Antibody variants against an EfeO-type cupredoxin-like protein

The target was an EfeO-type cupredoxin-like domain-containing protein from Mycobacteriaceae.

Target sequence: MIEGMGFSALGPVAPGTQITIVNNDEVEHSVTSRTKGVFDVHVEGKERATLTAPQEPGEYPFYCLYHPAMLGTLTVK

Starting antibody Fv, numbered sequentially along each chain: VH: QVQLQESGPGLVKPSETLSLTCTVSGFSLTDSYLHWVRQAPGKGLEWLGVILNLEDTTYNTPFTSRLTISVDTSKNQFSLKLSSVTAADTAVYYCARKEDFGLDHWGQGTLVTVSS VL: EIVLTQSPDFQSVTPKEKVTITCRASQSIVIALHWYQQKPDQSPKLLIKHATILQSGIPSRFSGSGSGTDFTLTINSLEAEDAATYYCQQSFSYPYTFGQGTKLEIK

This is the structural model for those sequences.
């Protein structure tokens, strides 16, 4: 969930989990992994998109490409 | 294959409501991002609005009081109503779909002339 | 509202030449910029999405570049069929807006 220029908290997920990214803002956001090439999901205002969790367990810090101060972490276990 | 086709009256009198229908096929309306765009003769493209997830709408600022975009899933149609029209609303009207980014499928357009 | 200003408004071009069209945004839109081609009496056709990504089925002579506020559409070797009006469009925030268009004609 994205709202008010922020990511909501997400608990740990299993490898390969399909995560729905819901953008409640009227501006485009992304969920872009800091580890290059792992995931990069863009979602336009008021839309939703799907992020497939990585297969390798671990911590995956991410940010919004359009708003780099928006930060989060995806935990896969 | 994705198809969109606009239909409606080609002539509308001033002060009346312009009403158009876009008939769609080849994709699900439940996850569709359906837009209306118009183009006055000899002019550029003007975005009118979008309907998201069958009910959430966002309209371009000049049209917020006059424009209604809606969907009828039983007929595979989405519609545009523009009230209180004037000659400035004469244009070709396009419906368009957005799948991932950009308006990737467009109808062929329909000319609506506002004239007494 | 984000204003997109294209340059030039009109260009008469010779086949086989390289053509560039620019689009400048009134504020940063990062990469949320798309390019369309519209031939006379036809619907617009998506060419480039997210500034640089070529839409499936579009010839490789078309390319896009830029980020932030300054964007460029390039036709590397113009063909006669490329005579059309070209529009940029931003999807960074609502309302979506288009540039005013750039008309290309063949000399």
């Amino acid at each position: 969930m994205i709202e008010g220029m922020g990511f909501s908290a997400l608990g740990p997920v299993a490898p390969g989990t399909q995560i729905t990214i819901v953008n409640n803002d009227e501006v485009e956001h992304s969920v872009t992994s800091r580890t290059k090439g792992v995931f990069d999901v863009h979602v336009e205002g008021k839309e939703r998109a799907t992020l497939t969790a990585p297969q390798e367990p671990g911590e995956y810090p991410f940010y919004c490409l359009y708003h780099p101060a928006m930060l989060g972490t995806l935990t896969v276990k | 294959q994705v198809q969109l086709q606009e239909s409606g009256p080609g002539l509308v009198k001033p002060s009346e409501t312009l009403s158009l229908t876009c008939t769609v096929s080849g994709f699900s309306l439940t996850d569709s991002y359906l837009h209306w765009v118009r183009q006055a003769p000899g002019k550029g493209l003007e975005w009118l609005g979008v309907i998201l997830n069958l009910e959430d709408t966002t309209y371009n600022t000049p049209f917020t009081s006059r424009l209604t975009i809606s969907v009828d899933t039983s007929k595979n149609q989405f519609s545009l109503k523009l009230s209180s029209v004037t000659a400035a609303d004469t244009a070709v009207y396009y419906c368009a779909r957005k799948e991932d980014f950009g308006l990737d499928h467009w109808g062929q357009g329909t000319l609506v002339t506002v004239s007494s | 509202e984000i204003v997109l200003t294209q340059s030039p408004d009109f260009q008469s071009v010779t086949p086989k030449e390289k053509v560039t069209i620019t689009c400048r945004a009134s504020q940063s839109i990062v990469i949320a910029l798309h390019w369309y081609q519209q031939k006379p009496d036809q619907s617009p056709k998506l060419l480039i999405k997210h500034a640089t990504i070529l839409q499936s089925g579009i010839p490789s002579r078309f390319s896009g570049s830029g980020s932030g506020t300054d964007f460029t559409l390039t036709i590397n070797s113009l063909e006669a069929e490329d005579a059309a009006t070209y529009y940029c469009q931003q999807s960074f925030s609502y309302p979506y807006t288009f540039g005013q268009g750039t008309k290309l004609e063949i000399k």

All structures and binding outcomes described here were computed predictions, and none was measured in an experiment.

Let's talk about VH Y33F. It was predicted to hurt binding badly compared with the starting design, which served as the parent. VH Tyr33, in CDR-H1, had rested against target Glu47 and hydrogen-bonded to the backbone of target Arg48. With phenylalanine there, the antibody could not be placed reliably on the target. Phenylalanine lacks only the hydroxyl, so that hydrogen bond was probably important.

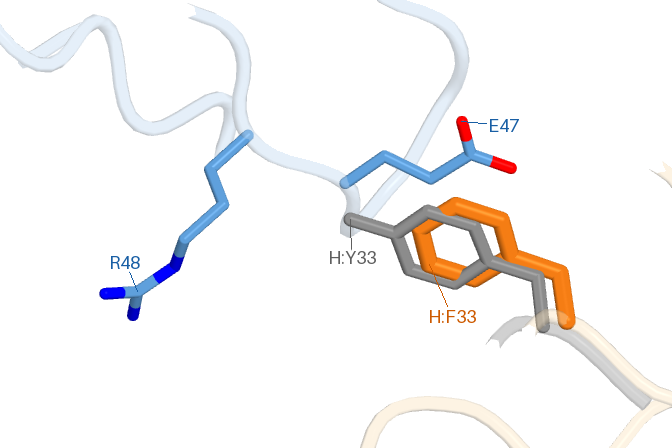
VH Y33F is shown beside target Glu47 and Arg48, with the old side chain gray, the new one orange and target residues blue. Each close-up shows one of several predicted models, with close polar atoms joined by dashes; a bond that most other predictions lack is treated as absent in the text.

VL F92R vs. the parent: predicted binding was much weaker. VL Phe92, in CDR-L3, had lain against target Tyr66 while its backbone hydrogen-bonded to the backbone of target Glu28. The mutant gave no trustworthy complex to inspect. Since arginine can make the same backbone bond, trading an aromatic ring for a flexible, charged side chain was the likelier problem.

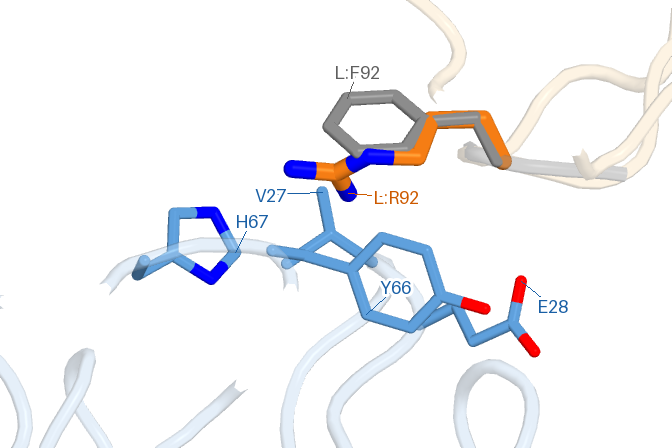
VL F92R is shown with target Val27, Glu28, Tyr66 and His67.

For the VH Y33H mutant, the modelled interface bound worse than the parent's. Its placement was too uncertain to tell whether the contacts with target Glu47 and Arg48 survived. Histidine can form hydrogen bonds, which may be why it cost less than phenylalanine, but it probably could not match the reach of the tyrosine hydroxyl.

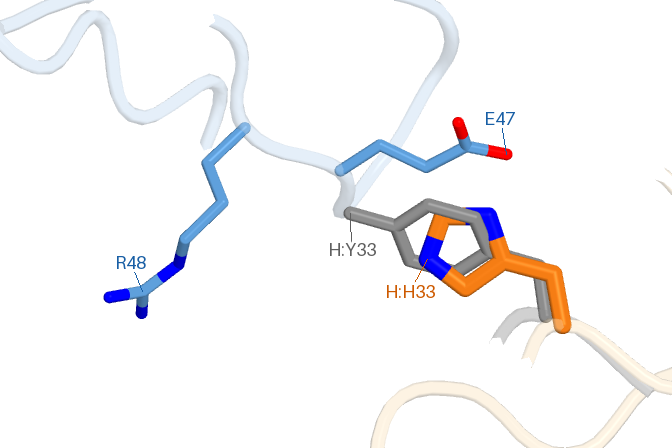
VH Y33H is shown with target Glu47 and Arg48.

The effect of VH F101V on predicted binding was negative. VH Phe101, in CDR-H3, had pressed against target His42 and Glu44, and the mutant had no well-defined binding position. A short, branched valine presumably could not cover the surface that the ring had. The starting design remained the parent.

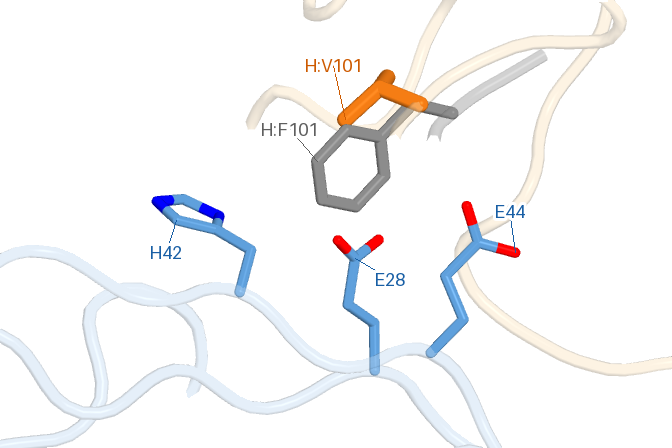
VH F101V is shown with target Glu28, His42 and Glu44.

When VL A32S + S93N was introduced into the parent, predicted binding improved. VL Ala32, in CDR-L1, had only grazed target Glu28 and Tyr66, whereas serine hydrogen-bonded to Glu28. VL Asn93 sat against target Val27 as serine had, and VL Tyr94 lost its backbone hydrogen bond to target Glu26. A small hydroxyl beside a carboxylate was a plausible source of the gain, but neither change was tested alone. Both were carried forward in the new parent.

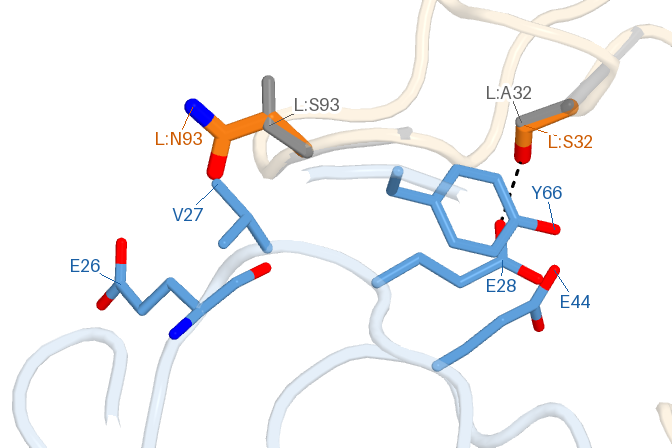
VL A32S + S93N is shown with target Glu26, Val27, Glu28, Glu44 and Tyr66.

Next came VH L54G. It helped binding in the prediction and was kept in the parent. Neither leucine nor glycine at this CDR-H2 position made lasting contact with the target, so the contacts did not explain the gain. Glycine may have let the loop adopt a more favorable shape, though that was only conjecture.

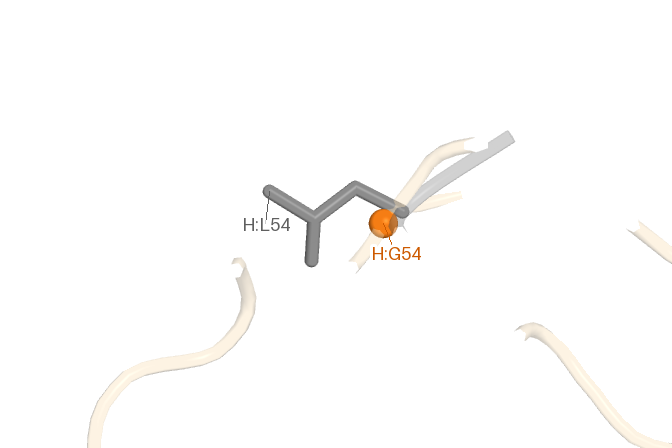
VH L54G is shown with no target residue near enough to be drawn.

VL V30I vs. the parent: computed binding was weaker. VL Val30, in CDR-L1, had leaned on target Tyr66. Isoleucine kept that contact and also reached target Leu65, but VL Tyr94 came away from target Lys46. The extra bulk may have nudged the antibody out of its best fit, so touching more of the target locally was no guarantee of a gain. Valine stayed.

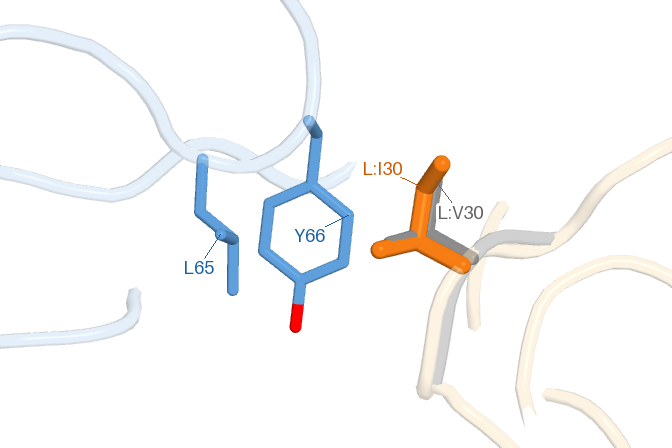
VL V30I is shown with target Leu65 and Tyr66.

For the VL Y96R mutant, the interface was predicted to bind better. VL Tyr96, in CDR-L3, had hydrogen-bonded to target Glu44, and arginine made a salt bridge there instead. VH Lys98 gave up its own bridge to Glu44 and settled against target Glu47, while VL Phe92 gained contact with target Val27 and VL Tyr94 lost contact with target Lys46. Each of these neighboring glutamates now had its own positive partner, which likely suited the acidic patch. This mutant became the parent.

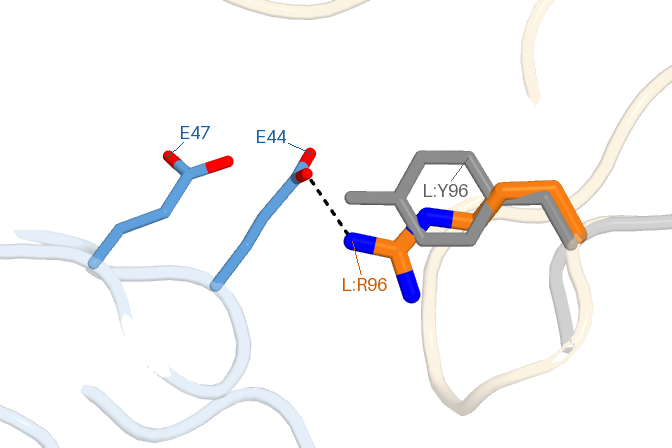
VL Y96R is shown with target Glu44 and Glu47.

The computed effect of VL R96N on binding was negative. The salt bridge to target Glu44 disappeared, asparagine found no stable contact in its place, and VH Lys98 no longer fitted closely against target Glu47. Asparagine is polar, but it apparently lacked the length and charge to stand in for arginine, which was retained.

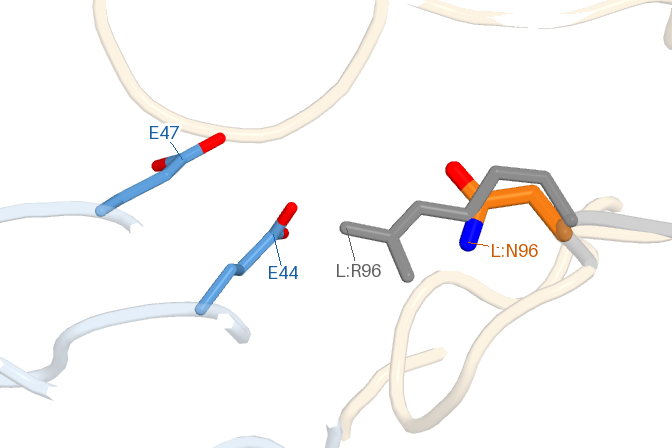
VL R96N is shown with target Glu44 and Glu47.

When VH K98S + VL H50F was introduced into the parent, predicted binding was greatly weakened. VH Lys98, in CDR-H3, had lain along target Glu44 and Glu47, forming a salt bridge with the latter. VL His50, in CDR-L2, had hydrogen-bonded to target Glu28 and Tyr66 and touched target His42. No dependable arrangement emerged for the mutant. Serine has no charge and the phenylalanine ring cannot make those hydrogen bonds, so either change or both could have been responsible.

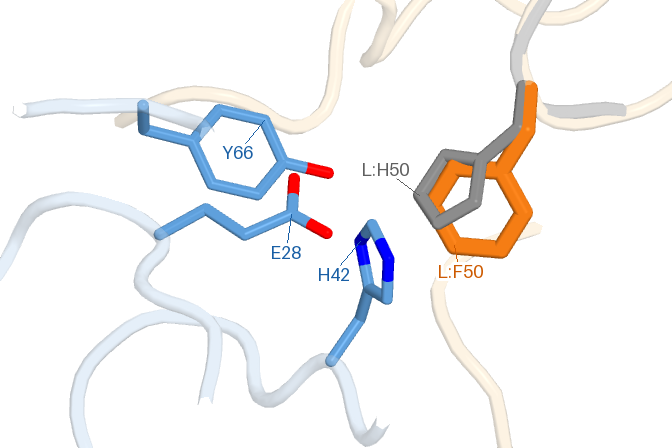
VL H50F is shown with target Glu28, His42 and Tyr66, with the mutant laid onto the parent's pose.

Now consider VH K98Y. It sharply reduced predicted binding. It removed the lysine that had met target Glu44 and Glu47, and the antibody's position again became uncertain. With VL His50 intact, this mutant showed that position 98 was sensitive on its own. The lost positive charge was a likely cause, although the bulky ring may also have fitted poorly.

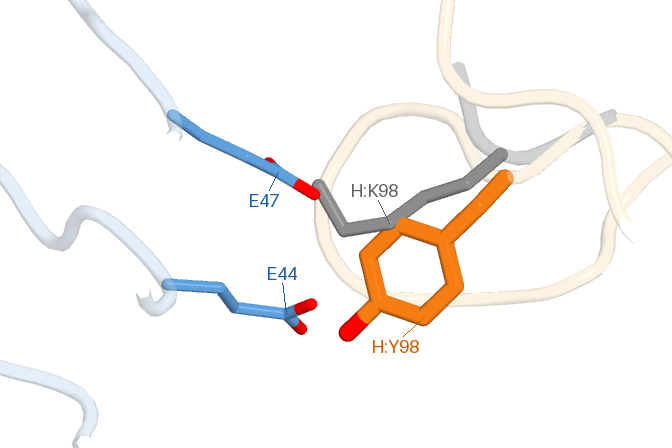
VH K98Y is shown with target Glu44 and Glu47, with the mutant overlaid on the parent's pose.

VL F92K + N93R vs. the parent: modelled binding was far weaker. In the parent, VL Phe92 had nestled among target Val27, Tyr66 and His67. Lysine kept only the Tyr66 contact and the backbone bond to target Glu28. VL Arg93 still met Val27, but VL His50 lost its hydrogen bond to Tyr66. As with F92R, the result suggested a need for the ring, though the change at 93 may have shared the blame.

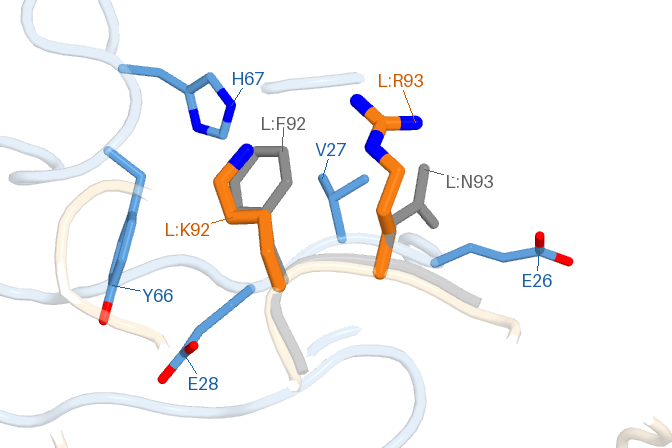
VL F92K + N93R is shown with target Glu26, Val27, Glu28, Tyr66 and His67.

For the VL H34R mutant, the interface was expected to bind about as well as the parent's. VL His34, in CDR-L1, had just brushed target Glu44. Arginine formed a salt bridge with it and VH Lys98 regained its own, but VL Ser91 lost its hydrogen bond to the same glutamate. With VL Arg96 already paired there, further charge seemed merely to trade one interaction for another. The change was not kept.

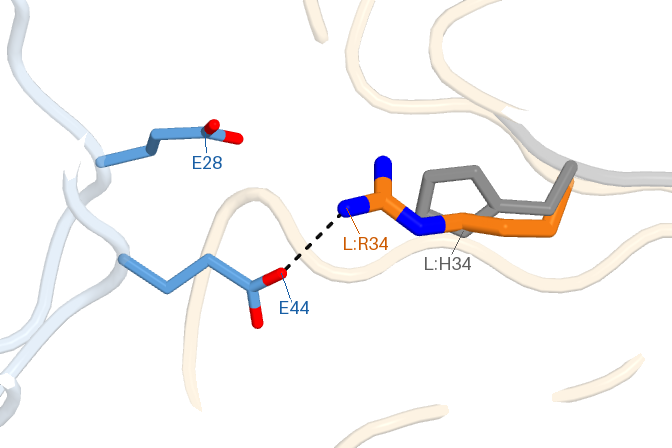
VL H34R is shown with target Glu28 and Glu44.

The effect of VL N93S + R96Y on predicted binding was strongly negative. Both changes restored starting residues. VL Ser93 still touched target Val27, but VL Tyr96 only skimmed target Glu44 and Glu47 where arginine had made a salt bridge. VH Lys98 bridged to Glu44 again and loosened its fit against Glu47, and VL Phe92 drew away from Val27. VL Tyr94 recovered its backbone bond to target Glu26 and its contact with target Lys46, evidently without compensating. The single changes at 96 pointed to the missing arginine, without excluding a role for 93.

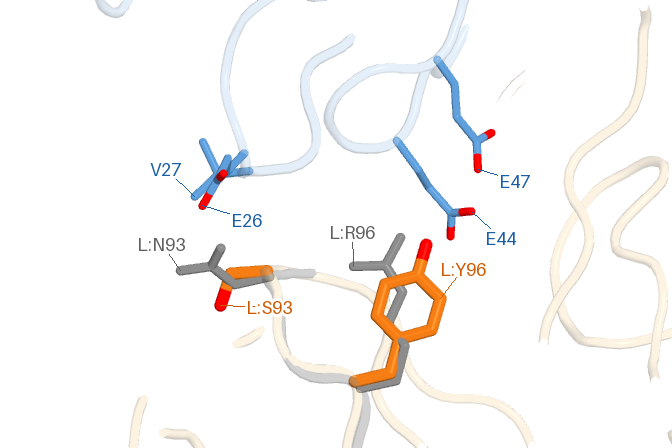
VL N93S + R96Y is shown with target Glu26, Val27, Glu44 and Glu47.

When VL R96G was introduced into the parent, computed binding fell steeply. Glycine, having no side chain, lost the salt bridge to target Glu44 and made no consistent target contact. VH Lys98 once more bridged to Glu44, but one lysine shared between the glutamates appeared to be a poor substitute for separate partners. The parent was unchanged.

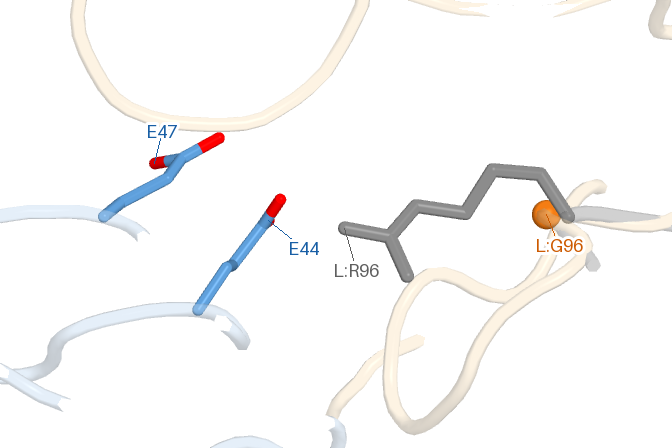
VL R96G is shown with target Glu44 and Glu47.

The best design of the series carried VH L54G and VL A32S + S93N + Y96R. It was predicted to bind far better than the starting design, and its interface was modelled with confidence.

Its sequence was: VH: QVQLQESGPGLVKPSETLSLTCTVSGFSLTDSYLHWVRQAPGKGLEWLGVILNGEDTTYNTPFTSRLTISVDTSKNQFSLKLSSVTAADTAVYYCARKEDFGLDHWGQGTLVTVSS VL: EIVLTQSPDFQSVTPKEKVTITCRASQSIVISLHWYQQKPDQSPKLLIKHATILQSGIPSRFSGSGSGTDFTLTINSLEAEDAATYYCQQSFNYPRTFGQGTKLEIK

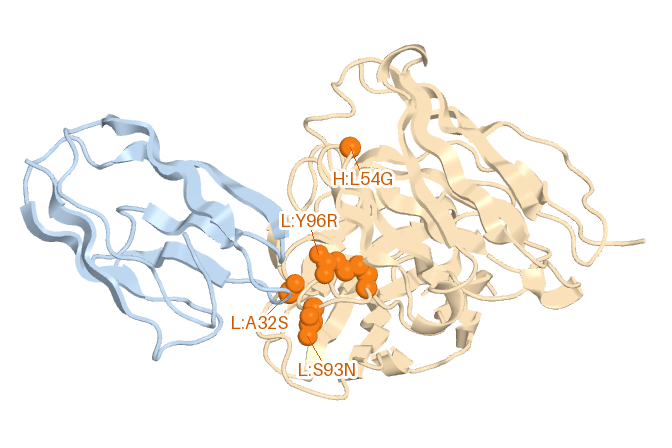
The whole final complex is shown with the target pale blue, the antibody pale orange and the side chains that differ from the start as orange spheres.

Taken together, the predictions favored a binder that gave target Glu44 and Glu47 each a long, positively charged partner: VL Arg96 for the first and VH Lys98 for the second. Every neutral replacement tried at those positions did worse, while another arginine beside Glu44 brought no clear benefit. The best design also offered hydrogen bonds from VL Ser91 to target Glu44 and from VL Ser32 and His50 to target Glu28, although none of these was tested in isolation. Its VL Asn93 likewise had no separate test, and its VH Gly54 helped without any steady contact.

Around those polar contacts, the predictions favored aromatic rings: VH Tyr33, with its hydroxyl reaching the backbone of target Arg48, VH Phe101 against target His42 and Glu44, and VL Phe92 against target Val27, Tyr66 and His67. They argued against removing that hydroxyl, shrinking the side chain at VH 101, enlarging VL Val30, or putting lysine or arginine at VL 92. Although the site was acidic, added positive charge was favored only where it gave a glutamate a partner of its own.